User: The target is Defective in cullin neddylation protein, from Viridiplantae.

Target sequence: MRTSLGQKVLLLAWKMEAQRMGFFSREEFSRGLRALGATTLDKLKKALPKLEEEVDSNPAAFSSFFTFAFKFCLTEPRQKIIDIETAAQMLAIAMPPSEPHLAPFTSFLQAQQEYKAVNLDQWTSFQRFAEEVRPDCSNFDESQAWPLLLDNYVEHIKKHQQETL

Starting nanobody, numbered sequentially: QVQLQESGGGLVQAGGSLRLSCAASGSLADLFNMGWYRQAPGKQRELLASINMVGLTTYADSVKDRFTISRDNAKNTVYLQINSLKPEDTAVYYCNSDTNEFYEDGEEYWGQGTQVTVSS

Model: All structures and binding effects described here are computed predictions, not measurements.

User: The first step makes Leu56→Asn and Glu101→Asp in the binder. What happens?

Model: The pair is predicted to be severely damaging. In CDR2, Leu56 rests against the target's helical Gln89, Met90 and Ile93, while CDR3's Glu101 only grazes the target. The variant has no reliable pose. Polar asparagine probably suits that largely greasy patch poorly, though neither mutation is tested alone.

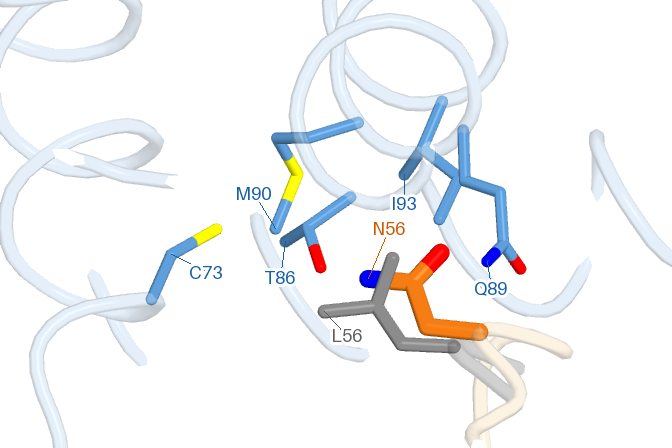
Leu56→Asn overlaid on the earlier pose near target Gln89, Met90 and Ile93, with the old side chain gray, the new orange and the target's residues blue. Only one of the repeated predictions is pictured each time, with dashes for its possible hydrogen bonds; a bond that most other predictions lack is treated as absent in the text.

User: What about Leu31→Tyr with Leu56→Phe?

Model: They come out far behind in the prediction. CDR1's Leu31 lies against target Val9 and Leu41, and the model cannot place the variant with confidence. Both mutations keep hydrophobic character, so the bulky, rigid rings may be the problem.

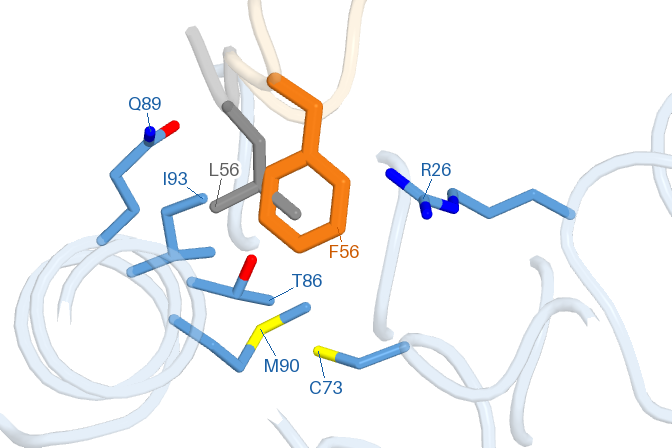
Leu56→Phe beside target Gln89, Met90 and Ile93.

User: And Leu28→Thr with Leu31→Ile?

Model: This step is expected to reduce affinity. Both CDR1 leucines touch target Leu41, and no dependable pose remains. The replacements branch closer to the backbone and may fit that surface less well.

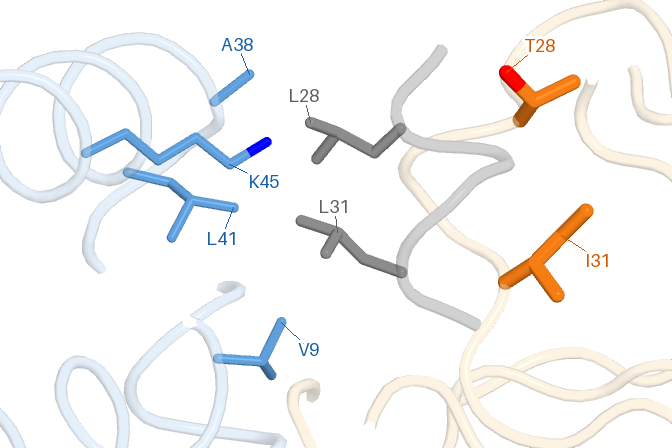
Leu28→Thr and Leu31→Ile overlaid on the earlier pose near target Val9 and Leu41.

User: How do Asp30→Glu and Val54→Ile fare?

Model: The variant is far less likely to bind, by the model. Binder Asp30 only brushes target Lys45, but CDR2's Val54 nestles among target Gly6, Val9, Leu10, Phe72 and Ile93. The new pose is unresolved; possibly that pocket lacks room for even one extra carbon.

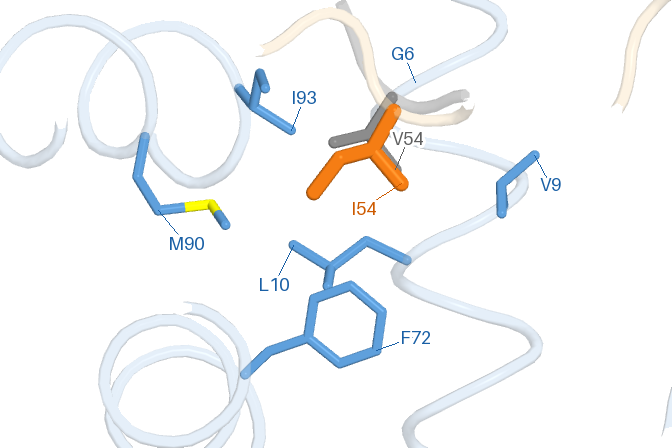
Val54→Ile among target Gly6, Val9, Leu10, Phe72 and Ile93.

User: What of Val54→Leu with Thr57→Ser?

Model: A large loss of affinity is predicted. In the reference, the best design so far, Thr57 of CDR2 makes backbone and side-chain hydrogen bonds to target Gln89. Serine could in principle keep both, so crowding by leucine seems the likelier cause, although there is no trustworthy pose to check.

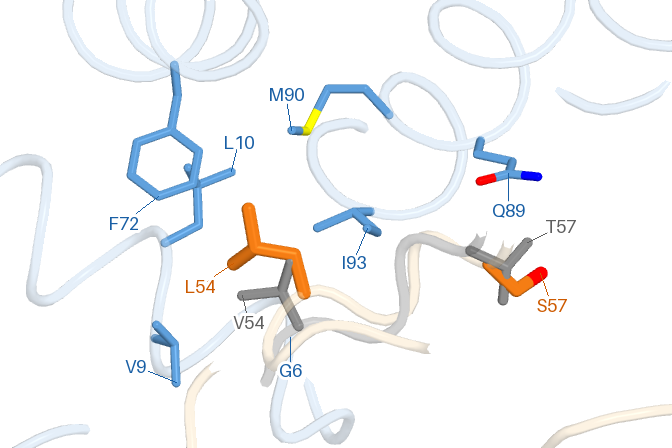
Val54→Leu and Thr57→Ser near target Val9, Phe72 and Gln89.

User: Suppose Leu31→Trp, Val54→Gln and Leu56→Thr come together?

Model: The combination falls far behind in the prediction, with no settled pose. It puts a large ring where leucine meets target Val9 and Leu41, and polar groups at both hydrophobic CDR2 contacts. Any of these could be responsible.

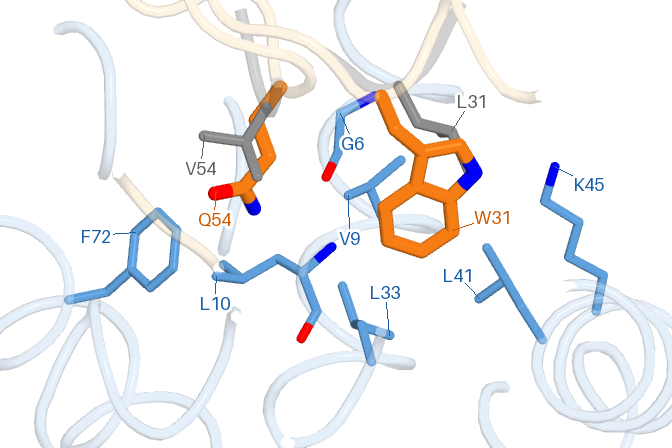
Val54→Gln and Leu31→Trp overlaid on the earlier pose near target Val9, Leu10 and Leu41.

User: How about Thr57→Trp, Asn100→Ile and Glu101→Asn?

Model: These are predicted to be damaging. Binder Asn100 and Glu101 only skim the target around its Ser30, whereas Thr57 hydrogen-bonds to target Gln89. Tryptophan may be too large there, but the pose is too uncertain to tell.

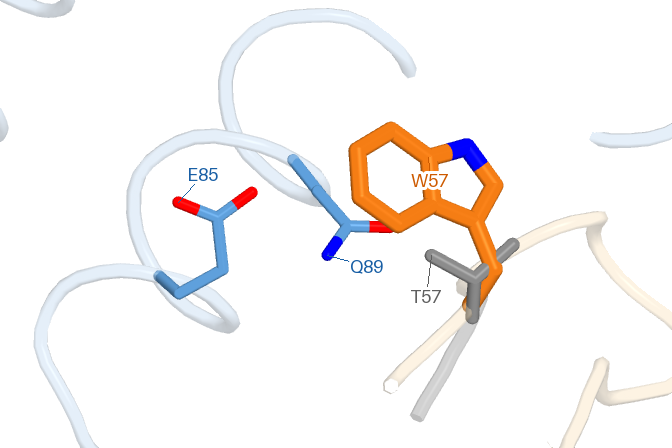
Thr57→Trp beside target Glu85 and Gln89.

User: What do Thr57→His and Tyr103→Arg do?

Model: They are predicted to be tolerated, leaving the reference unchanged. In a shifted pose, His57 keeps the hydrogen bonds to target Gln89 and also leans against it. In CDR3, Tyr103's backbone hydrogen bond to target Arg34 disappears, and Arg103 touches target Glu27 while approaching the like charge of Arg34. Gains and losses may cancel.

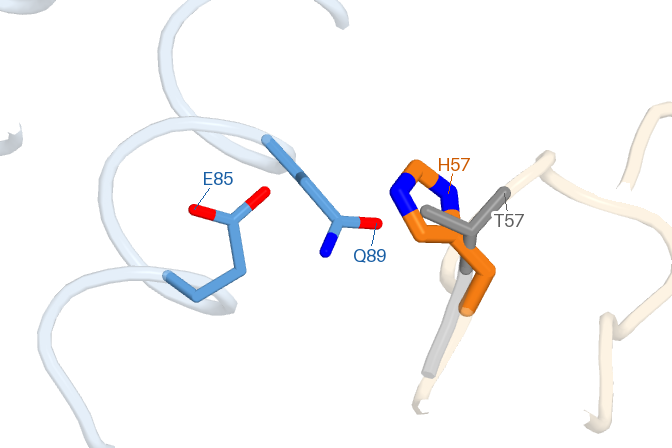
Thr57→His beside target Glu85 and Gln89.

User: And Leu56→Asn with Phe102→Ile?

Model: The model makes binding much less likely and offers no credible pose. The mutations remove the leucine facing target Met90 and Ile93 and the CDR3 ring resting on target Leu33. Asn56 has now accompanied a large predicted loss with different partners, which casts suspicion on it.

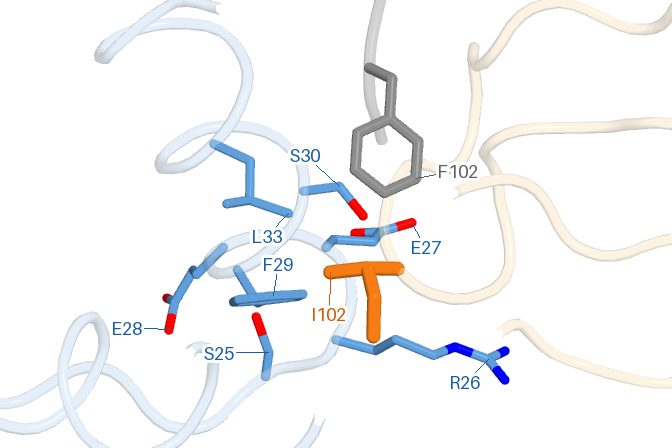
Phe102→Ile overlaid on the earlier pose near target Phe29 and Leu33.

User: What follows from Val54→Ser and Asn100→Leu?

Model: Affinity is expected to drop sharply, and the binder's placement becomes uncertain. Binder Asn100 is peripheral, so the likelier cause is small, polar serine underfilling the hydrophobic pocket around target Val9, Leu10 and Phe72.

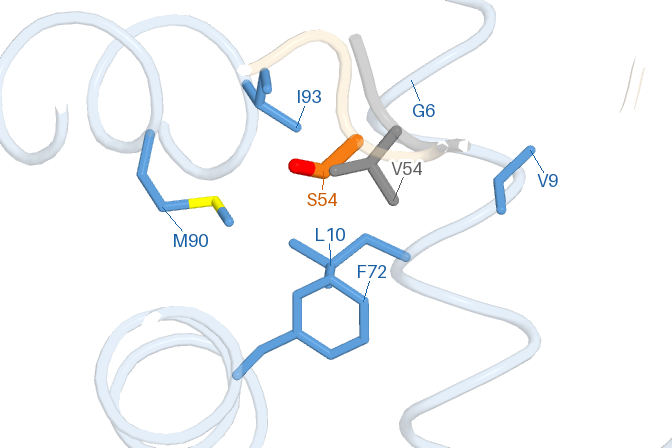
Val54→Ser overlaid on the earlier pose among target Val9, Leu10 and Phe72.

User: What about Met53→Ile and Leu56→Ile?

Model: This pair comes out ahead in the prediction and becomes the reference. The pose shifts: CDR2's Ile53 keeps target Val9 but loses Phe29, and Ile56 exchanges target Ile93 for Thr86 while retaining Gln89 and Met90. In CDR1, Ala29 reaches target Phe29, Phe32 meets target Phe72, and Asp30 forms a salt bridge with target Arg26. The benefit may come from this reseating, with both positions still aliphatic.

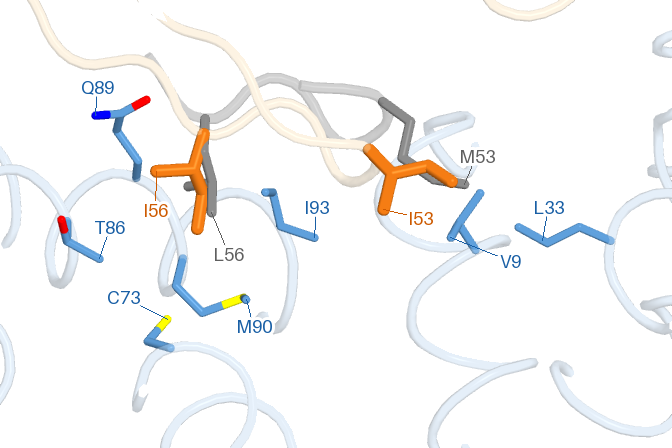
Leu56→Ile and Met53→Ile near target Val9, Thr86, Gln89 and Met90.

User: From there, what do Ser27→Pro and Gly55→Pro do?

Model: They are predicted to be very damaging, leaving no convincing pose. CDR1's Ser27 hydrogen-bonds to target Ser30, and Gly55 grazes target Gln89. Proline removes the serine hydroxyl and restricts the backbone, perhaps distorting the turn that presents binder Val54.

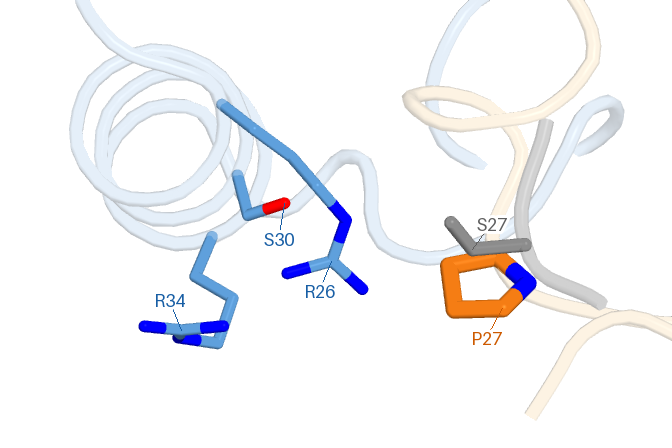
Ser27→Pro near target Arg26, Ser30 and Arg34.

User: And Ile53→Thr, Val54→Asp and Tyr103→Phe?

Model: Binding becomes far less likely, by the model, and no firm pose emerges. In the reference, Ile53 touches target Val9 and Tyr103 lies along target Ser25, Arg26 and Phe29. Burying aspartate's charge in Val54's hydrophobic pocket is plausibly the greatest cost.

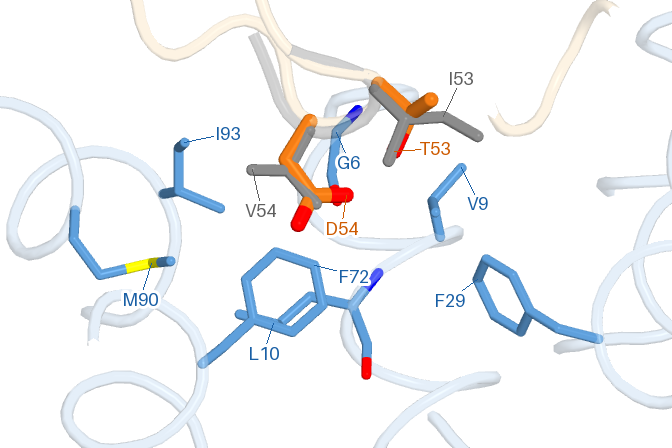
Val54→Asp and Ile53→Thr overlaid on the earlier pose near target Val9, Leu10 and Phe72.

User: How does Thr57→Ile with Tyr103→Arg fare?

Model: It is expected to enhance affinity, and both mutations carry forward. Ile57 keeps only the backbone hydrogen bond to target Gln89, suggesting threonine's hydroxyl is dispensable. As the pose moves, Arg103 leaves tyrosine's site, hydrogen-bonds to the backbone of target Leu74 and touches Thr75 in a target loop. Binder Ile53 gains target Phe72, while the new CDR1 contacts of Ala29, Asp30 and Phe32 vanish. Arg103 was also in a neutral step, so its value may depend on context.

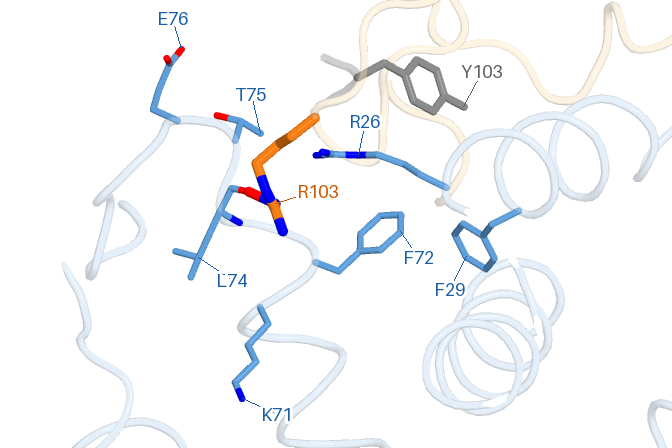
Tyr103→Arg near target Arg26, Phe29, Leu74 and Thr75.

User: What of Glu101→Met, Phe102→Trp and Arg103→Tyr?

Model: The prediction is about level, so the reference stays. Met101 adds target Leu33 to glutamate's contact with Phe72. Trp102 retains target Phe29 and Phe72 but trades Leu33 for Arg26. Tyr103 gives up arginine's hydrogen bond and just brushes target Arg26, possibly offsetting the added hydrophobic contact.

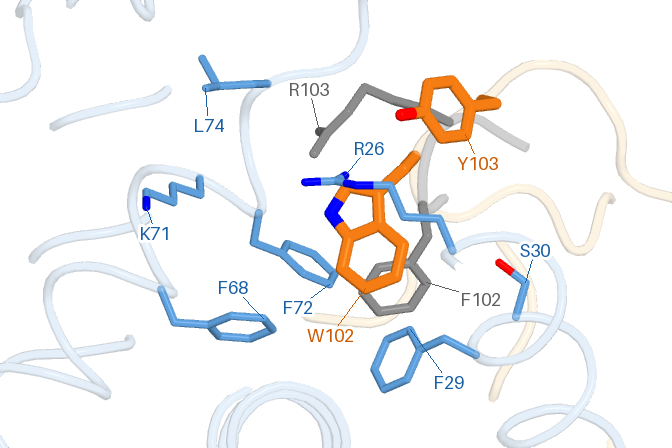
Phe102→Trp and Arg103→Tyr near target Arg26, Phe29 and Phe72.

User: And Phe32→Gln, Thr58→Lys and Arg103→Tyr?

Model: The set is predicted to be advantageous and gives a new reference. The binder repositions, and Tyr103 leaves arginine's loop site to settle against target Arg26 and Phe29, where a ring suits the flat guanidinium and aromatic groups. CDR2's Lys58 now lightly touches target Thr75, Asp83 and Thr86, perhaps attracted by the aspartate, while Ile56 loses target Thr86. CDR1 position 32 has no persistent contact before or after. No single mutation can be credited.

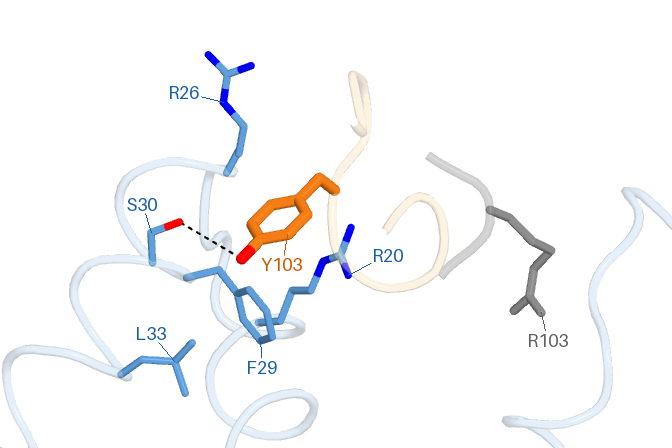
Arg103→Tyr near target Arg26 and Phe29, with the old binder overlaid on the new pose.

User: What happens with Met34→Thr and Phe102→Trp?

Model: They come out behind in the prediction. In a shifted pose, Trp102 keeps phenylalanine's contacts with target Ala13 and Phe29 and adds Phe24. CDR1 position 34 makes no lasting contact either way. The contacts do not explain the loss; since Trp102 appeared in a neutral step, Thr34 may be disturbing the nanobody's own core.

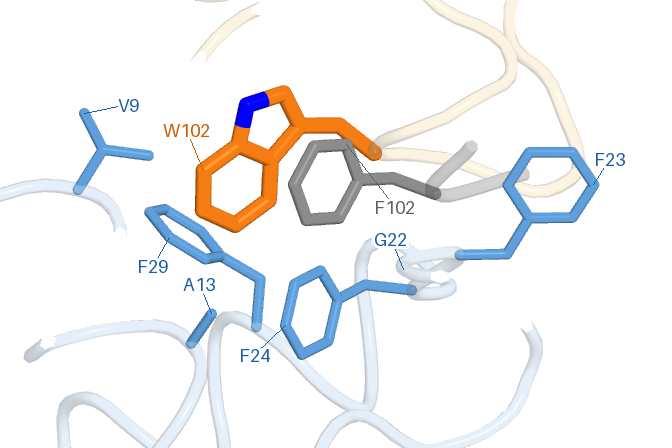
Phe102→Trp near target Ala13, Phe24 and Phe29, with the old binder overlaid on the new pose.

User: How about Gly55→Asn and Ile56→Leu?

Model: Reduced affinity is expected, so neither is kept. Leu56 touches target Gln89, Met90 and Ile93, just as isoleucine does, and Asn55 adds only a glancing contact with target Gly6. The contacts reveal no clear cause. The turn may prefer glycine's flexibility, or isoleucine may fit better.

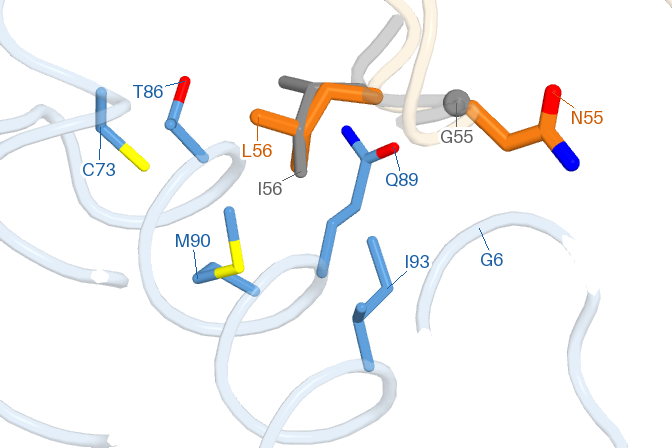
Ile56→Leu and Gly55→Asn near target Gly6, Gln89, Met90 and Ile93.

User: Which design is best overall?

Model: The one carrying Phe32→Gln, Met53→Ile, Leu56→Ile, Thr57→Ile and Thr58→Lys, with Tyr103 restored. It comes out far ahead of the start in the prediction, though its modelled interface is only moderately confident.

Final sequence: QVQLQESGGGLVQAGGSLRLSCAASGSLADLQNMGWYRQAPGKQRELLASINIVGIIKYADSVKDRFTISRDNAKNTVYLQINSLKPEDTAVYYCNSDTNEFYEDGEEYWGQGTQVTVSS

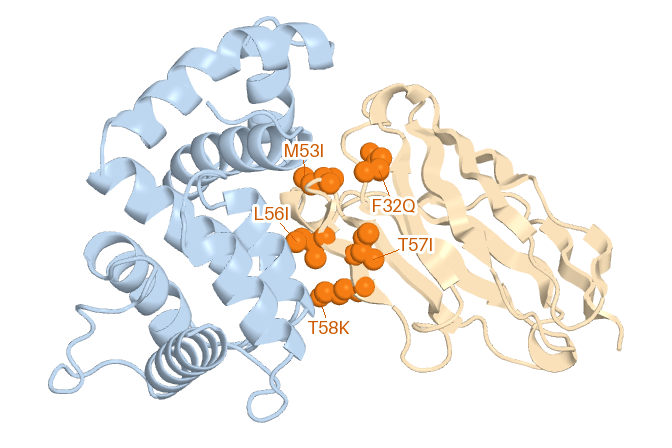
The whole final complex, with the target pale blue, the binder pale orange and side chains differing from the start as orange spheres.

User: What does this target want from a binder?

Model: The predictions favor a compact, aliphatic CDR2 against the target's helices. Binder Val54 fills the pocket of target Gly6, Val9, Leu10, Phe72 and Ile93. Beside it, Ile53 covers target Val9 and Phe72, and Ile56 covers target Gln89, Met90 and Ile93. Position 57 supplies a backbone hydrogen bond to target Gln89 and need not be polar.

In CDR3, they favor aromatic rings at 102 and 103 around target Phe29, although Arg103 serves in another pose. Binder Asp105 adds a salt bridge to target Arg26, and framework Asn73 rests on target Leu5.

They disfavor larger, polar or charged replacements for binder Val54, polar or aromatic residues at 56, and replacing Gly55 or Leu31. Because the mutations always come in groups, these preferences remain inferences.